Designing a minibinder against Dicer-like protein 1

The target is the Dicer dsRNA-binding fold domain of Dicer-like protein 1 from Pyricularia oryzae.

Target sequence: SLVVLAEFVATLPARPDEILSVDYTVVPVFGGFQGEVYLPASSPLRSAMGGVYRSKQLAKCAAAYAMCIQLYNSNYLDDHLKSTLAKVLPA

Starting binder, 66 residues: SPVLFRLFVDVVRDAKAALIAASPSGRLSEEEREELRVFIEDTMRQTAKPSEWPVYKAAGLRILNN

Backbone model:
């Protein structure tokens, strides 16, 4: 899921001086840690939040998974988990 | 939904690898194994219909135990 998001962001339109990346935050909450992922403004979907886990690593993975599910359900990932945006977005 | 199953397998592999990479011993502790099991159950329930749960759970546990 982490690789899927990184590759998805790599297909986003960007200005020549613009650096696009996946932004993860993991914060302490009651019961553990909760992850959230943020995608660049050019992405059709912008953020997702995962469940709470005692491990920061799992919290991050849960957030990445939630984002991938939203992207797939909205048809922004194809049957090979590759971005569909190269086919539908203007250059 | 074969694509959702692939995504599930992918995330469980990512999760295991991330835990191992952060582990000083390079192995999962019993606490980490239990947390990954909880993660597998949660992820399965978010993704799969109840009729698919045995297949998803078996795949997740195979990754956990390898």
């Amino acid at each position: 899921s982490l690789v899927v998001l990184a590759e998805f962001v790599a297909t986003l339109p960007a200005r020549p001086d613009e650096i696009l990346s996946v932004d993860y935050t993991v914060v302490p909450v009651f019961g553990g840690f909760q992850g959230e992922v943020y995608l660049p403004a050019s992405s059709p979907l912008r953020s997702a939040m995962g469940g709470v886990y005692r491990s920061k690593q799992l919290a991050k993975c849960a957030a990445a998974y939630a984002m991938c599910i939203q992207l797939y359900n909205s048809n922004y990932l194809d049957d090979h988990l590759k971005s569909t945006l190269a086919k539908v977005l203007p250059a | 939904s074969p694509v959702l199953f692939r995504l599930f397998v992918d995330v469980v592999r990512d999760a295991k690898a991330a835990l191992i990479a952060a582990s000083p011993s390079g192995r999962l502790s019993e606490e980490e194994r239990e947390e990954l099991r909880v993660f597998i159950e949660d992820t399965m329930r978010q993704t799969a219909k109840p009729s698919e749960w045995p297949v998803y759970k078996a795949a997740g546990l195979r990754i956990l135990n390898n």

The site centres on a largely nonpolar helical face of the target, including L58, C61, Y65, I69 and Y72, flanked by loops bearing Y53, R54, D79 and L81. All structures and binding outcomes here are computed, with no experimental measurement behind them. Each design changes binder residues in the baseline, the best design so far, beginning with the starting binder.

1. Problem: Is D14->F a stronger binder, a weaker one, or no different? Solution: No different, as predicted. In binder helix 1, aspartate hydrogen-bonds to the backbone of target S1 and L2, whereas phenylalanine rests against target L2 and C61. Nonpolar contact may offset the lost bonds.

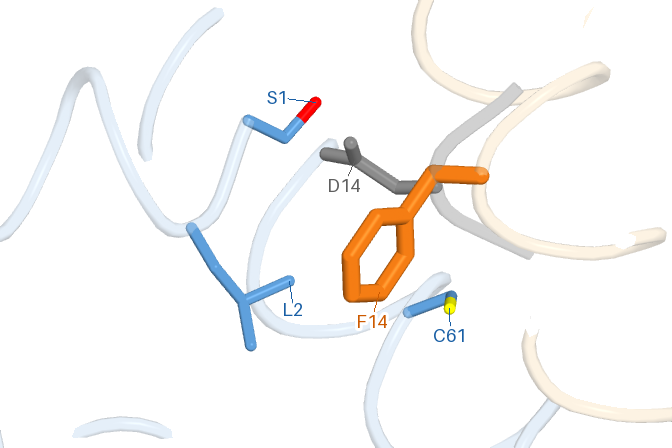
D14->F with target S1, L2 and C61; the old side chain is gray, the new one orange and target residues blue. In every panel, a dashed line is a polar contact in that particular model; the text goes by what most predictions agree on, which may be fewer bonds.

2. Problem: Does L36->M hold the target more firmly than the baseline does? Solution: No, about as firmly in the prediction. Both side chains only graze target L58 from binder helix 2, so the swap probably matters little.

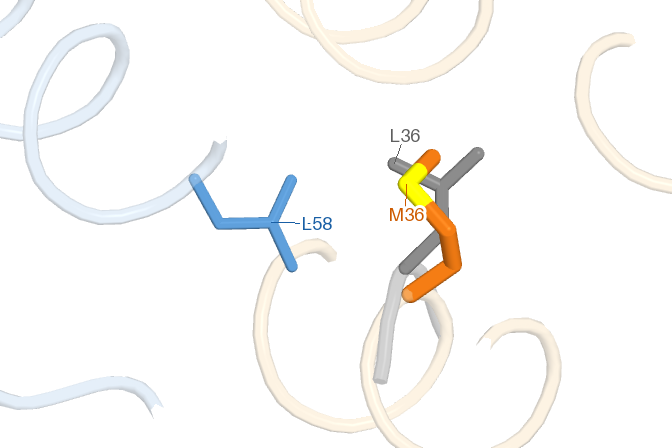
L36->M beside target L58.

3. Problem: What is your call on E35->D: keep, cut or indifferent? Solution: Keep; predicted binding improves. In binder helix 2, glutamate lies against target Y53, R54 and L58 and hydrogen-bonds to the R54 backbone. Aspartate contacts only R54, forming a salt bridge, perhaps because its shorter side chain places the charge better. This becomes the baseline.

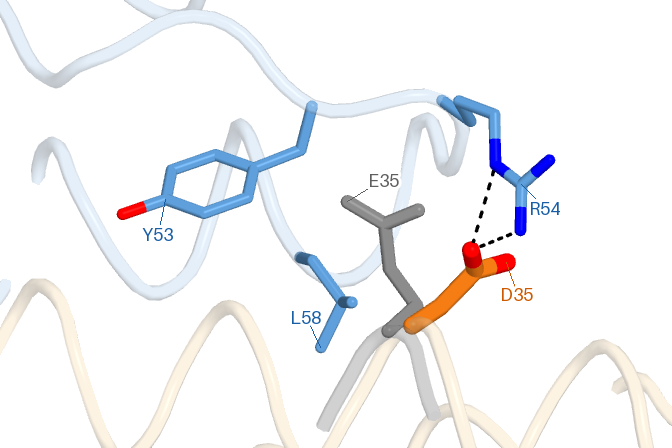
E35->D with target Y53, R54 and L58.

4. Problem: How would you rate V11->L/Q46->I for binding? Solution: Most likely harmful, by prediction. Binder L11 keeps target C61 and Y65 but loses S1, while binder I46 makes fuller contact with target Y65. Binder D10 and D14 lose their hydrogen bonds to target S1, which may outweigh the added packing. Neither change is tested alone.

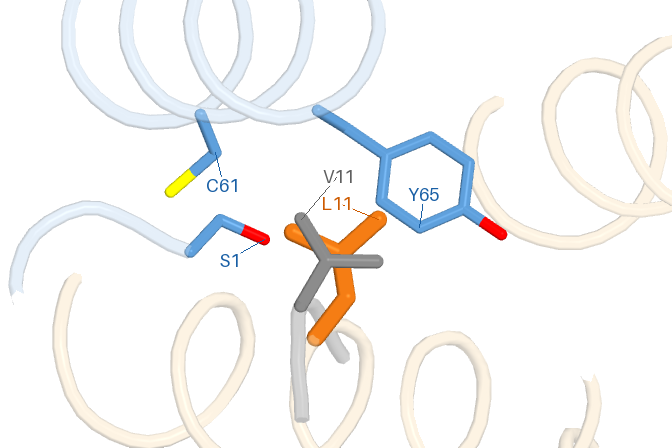
V11->L with target S1, C61 and Y65.

5. Problem: Does V3->I/V11->A bind less well than the baseline? Solution: Yes, it is predicted to. Binder I3 meets target Y72, D79 and L81 as valine does. Binder A11 retains target Y65 but gives up S1 and C61. Reduced packing could be the cost, though either change may contribute.

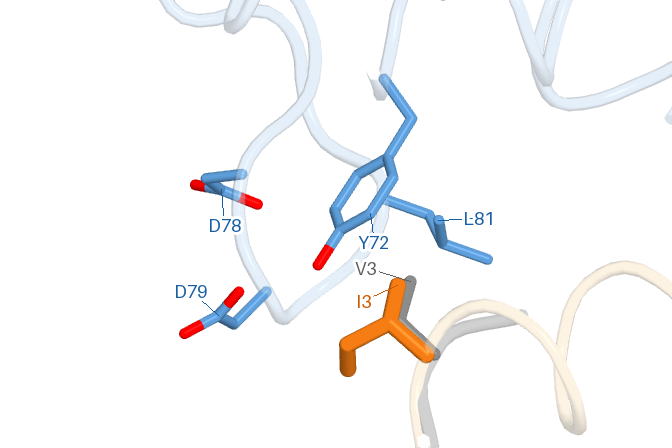
V3->I with target Y72, D78, D79 and L81.

6. Problem: Is E34->W a gain, a loss or neutral for binding? Solution: Neutral, as modelled. Glutamate in binder helix 2 only brushes target R54, and tryptophan finds no lasting partner, suggesting that this position lies outside the working interface.

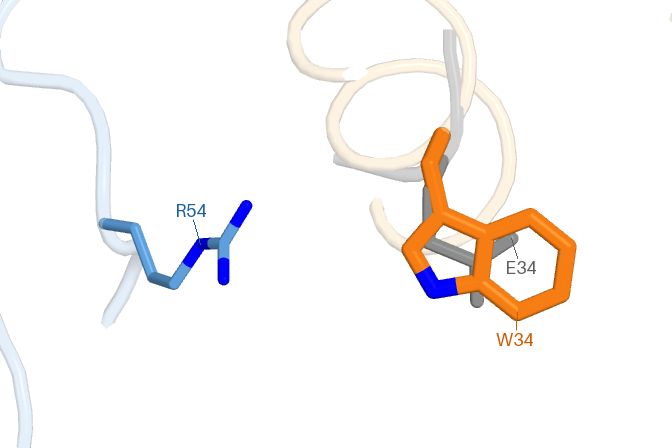
E34->W with target R54.

7. Problem: Where does D42->Y belong: stronger, weaker or unchanged? Solution: Predicted binding is unchanged. In binder helix 2, tyrosine gives up aspartate's hydrogen bond to target Y53 but still leans on that residue. The bond appears dispensable when an aromatic ring supplies the contact.

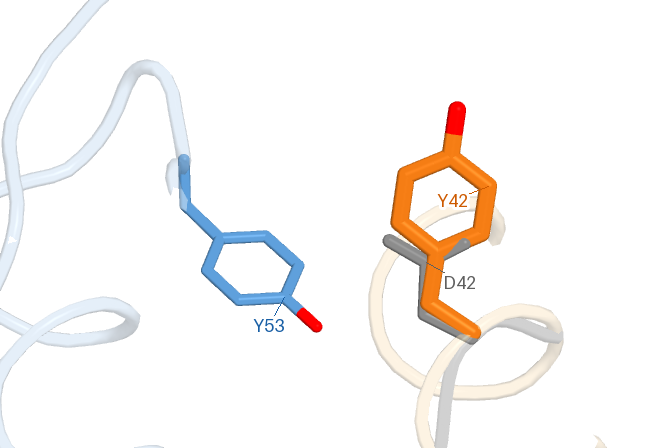
D42->Y beside target Y53.

8. Problem: Would you expect L7->W/A15->D to grip more firmly than the baseline? Solution: No, the computed grip is weaker. Binder W7 adds target Y65 and I69 to its contacts with C68 and L81, but binder V3 loses target Y72 and L81. Binder D15 puts a charge against target C61, where shedding water may be costly. Either change could be responsible.

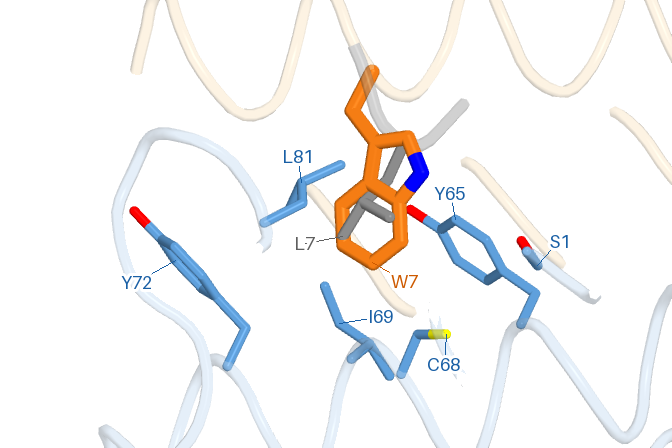
L7->W with target S1, Y65, C68, I69, Y72 and L81.

9. Problem: Keep, cut or indifferent for R6->D/L36->W? Solution: Cut; predicted binding worsens greatly. Binder R6 skims target D79, H80 and L81, while D6 skims only L81. Binder position 36 grazes target L58 either way. These contacts do not explain so large a loss, though repulsion from target D79 or tryptophan's bulk might contribute.

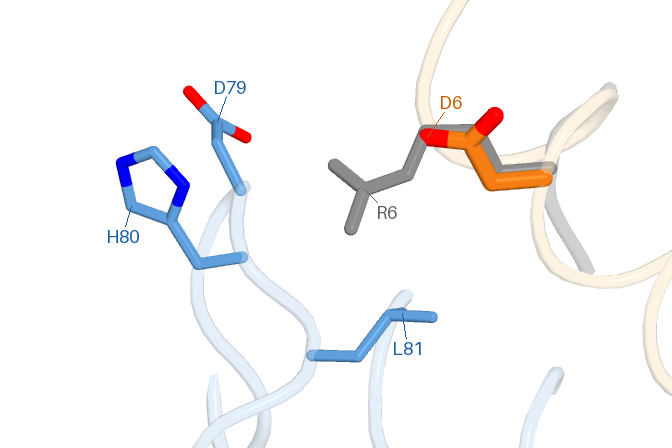
R6->D with target D79, H80 and L81.

10. Problem: How does V11->A/R62->E rate as a change to binding? Solution: Probably harmful, the prediction says. Binder A11 again loses target S1 and C61, and binder T47 stops packing against target Y65. Position 62, in binder helix 3, has no stable target contact before or after, although its charge reversal could act indirectly.

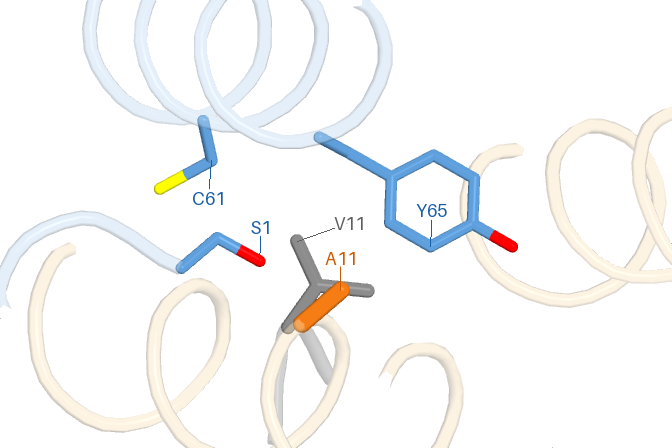
V11->A with target S1, C61 and Y65.

11. Problem: Does D14->S/F39->W bind less well than the baseline? Solution: Yes, modelled binding is weaker. Serine at binder position 14 loses the hydrogen bond to the target S1 backbone. Binder W39 keeps phenylalanine's partners, target Y53, L58, C61 and A62, and adds a bond to the L58 backbone. Binder V11 loses target C61, possibly through crowding, but the changes' effects cannot be separated.

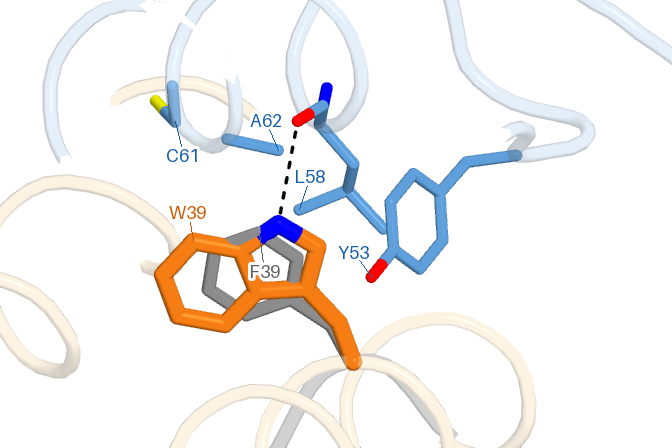
F39->W with target Y53, L58, C61 and A62.

12. Problem: Which label fits V11->A/D42->P: gain, loss or neutral? Solution: A predicted loss. Binder A11 keeps only target Y65, while binder P42 touches target Y53 without the former hydrogen bond. Proline may also distort binder helix 2, where D35 and T47 lose packing, but it is not tested alone.

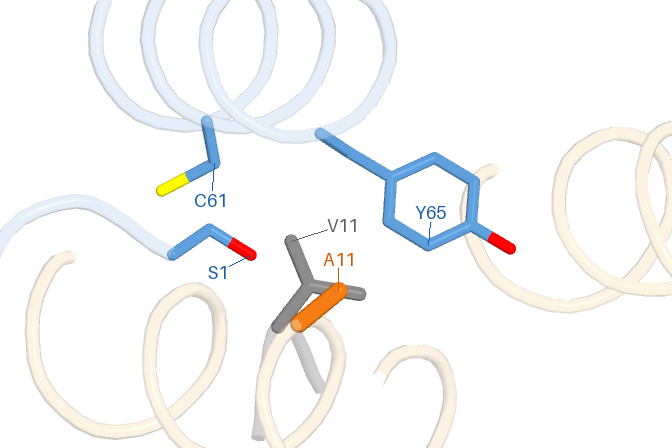
V11->A with target S1, C61 and Y65.

13. Problem: Does R6->M/A22->H sort as stronger, weaker or unchanged? Solution: Unchanged, by computation. Binder M6 settles against target L81 as binder V3 loses that contact, perhaps an even trade. Binder H22 meets target Q57 just as alanine does.

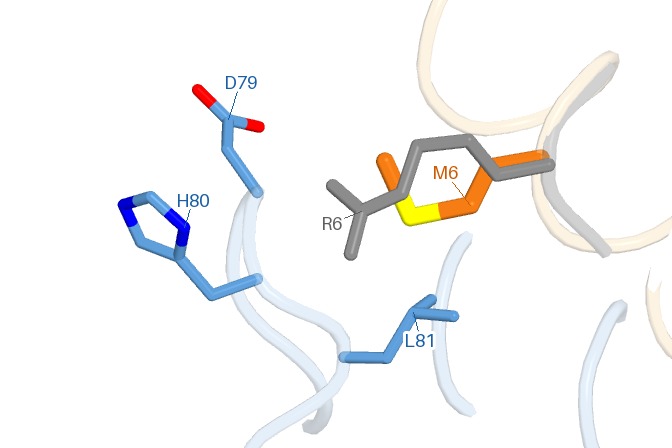
R6->M with target D79, H80 and L81.

14. Problem: Is the target held more firmly after V3->Y/R6->N? Solution: No, less firmly in the prediction. Binder Y3 retains target Y72, D79 and L81 and adds a hydrogen bond to the C68 backbone, while binder N6 has no persistent partner. Binder L4 and L7 lose target Y72 and L81 respectively, suggesting that the pair disturbs nearby packing.

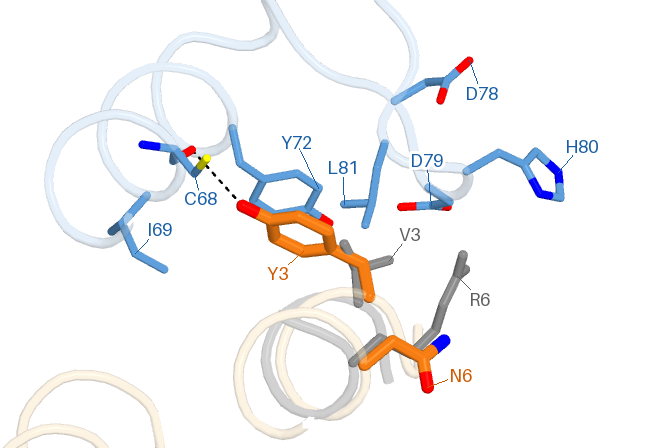
V3->Y/R6->N with target C68, I69, Y72, D78, D79, H80 and L81.

15. Problem: What is your call on A15->F: keep, cut or indifferent? Solution: Cut; predicted binding falls sharply. Alanine in binder helix 1 sits against target C61, whereas phenylalanine reaches target Y53 and L58. The binder shifts, and its L7, D10 and V11 lose contacts. The ring probably cannot fit the space that alanine occupies.

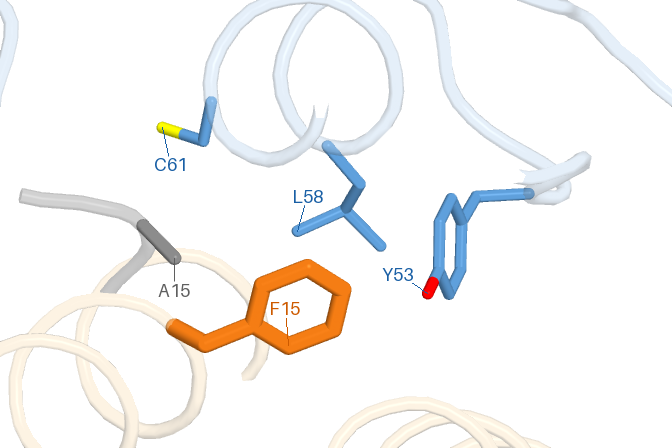
A15->F with target Y53, L58 and C61.

16. Problem: How would you rate F39->Y? Solution: Most likely harmful to binding, as computed. The ring in binder helix 2 still meets target Y53, L58, C61 and A62, but binder D10 and V11 lose target S1 and C61 respectively. The tryptophan design shares these losses, suggesting little room for anything larger than phenylalanine.

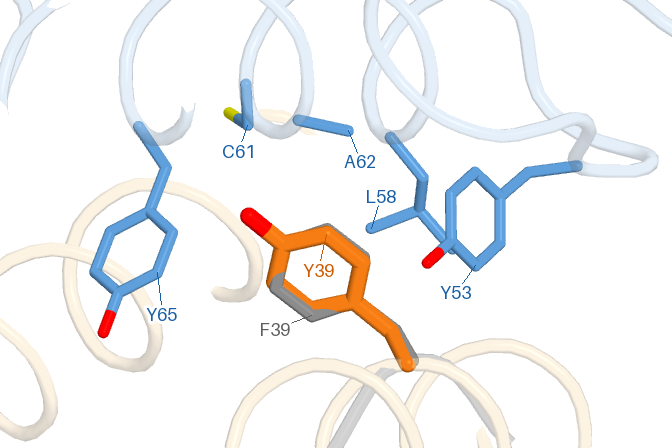
F39->Y with target Y53, L58, C61, A62 and Y65.

17. Problem: Does D42->Q bind less well than the baseline? Solution: No, it is expected to bind about as well. Glutamine preserves both the hydrogen bond and the packing with target Y53. As with tyrosine, binder position 42 seems not to need a negative charge.

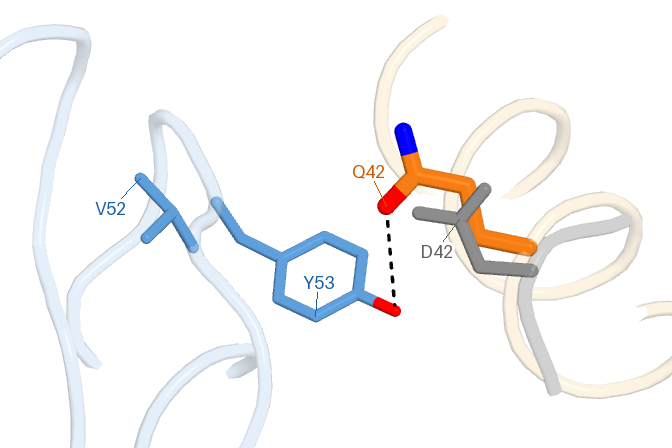
D42->Q with target V52 and Y53.

18. Problem: Is V11->A/T47->V a gain, a loss or neutral? Solution: A slight predicted gain. Binder A11 again keeps only target Y65. In binder helix 2, V47 trades threonine's hydrogen bond and packing with target Y65 for nonpolar contact with I69. Target Y65 gains a hydrogen bond with the binder T43 backbone and contact with binder Q46. Since the other V11->A designs fare worse, T47->V plausibly helps, but only the pair is tested. Both changes join E35->D in the baseline.

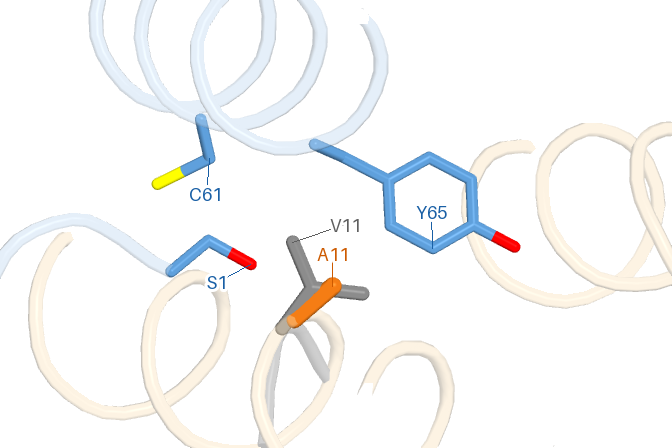
V11->A with target S1, C61 and Y65.

19. Problem: Is V9->L/T43->A stronger, weaker or unchanged? Solution: Slightly stronger in predicted binding. Binder position 9 has no lasting target contact either way, and binder A43 keeps threonine's packing and backbone hydrogen bond with target Y65. The contacts leave the gain unexplained, though both new residues generally favor helices. Both changes are carried forward.

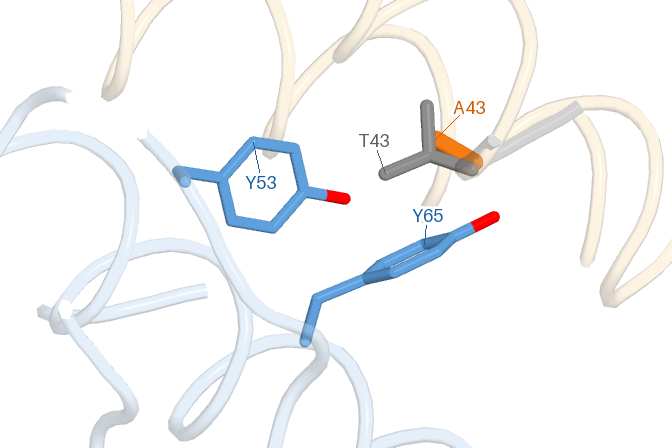
T43->A with target Y53 and Y65.

The best design overall carries V9->L/V11->A/E35->D/T43->A/T47->V. It is predicted to bind far better than the start, with a confidently modelled interface.

Final sequence: SPVLFRLFLDAVRDAKAALIAASPSGRLSEEEREDLRVFIEDAMRQVAKPSEWPVYKAAGLRILNN

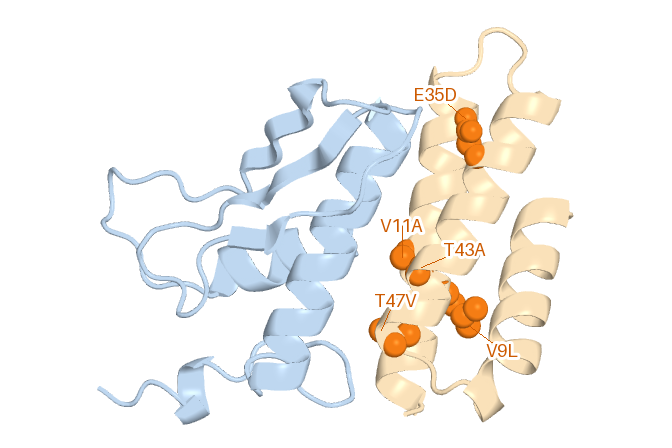
The final complex, with the target pale blue, the binder pale orange and side chains that differ from the start as orange spheres.

The predictions favor a closely fitted nonpolar core. Binder V3, L4 and L7 cover the patch around target C68, Y72 and L81. Binder position 15 is best kept small against target C61, and phenylalanine is preferred at binder position 39, amid target Y53, L58, C61 and A62. Alanines at binder positions 11 and 43 and valine at 47 suit target Y65 and I69, although that evidence comes from paired changes.

At the rim, the predictions favor aspartate at binder position 35, which joins binder E31 in forming salt bridges with target R54. Binder D10 and D14 hydrogen-bond to the target's N-terminal backbone, though position 14 also accepts phenylalanine. Binder position 42 can meet target Y53 with aspartate, glutamine or tyrosine.

In the binder, the predictions argue most clearly against a bulky ring at 15 and tyrosine at 39. Paired changes also counsel against R6->D/L36->W and, less certainly, larger side chains at 3 and 7, charge at 15, tryptophan at 39 and proline at 42.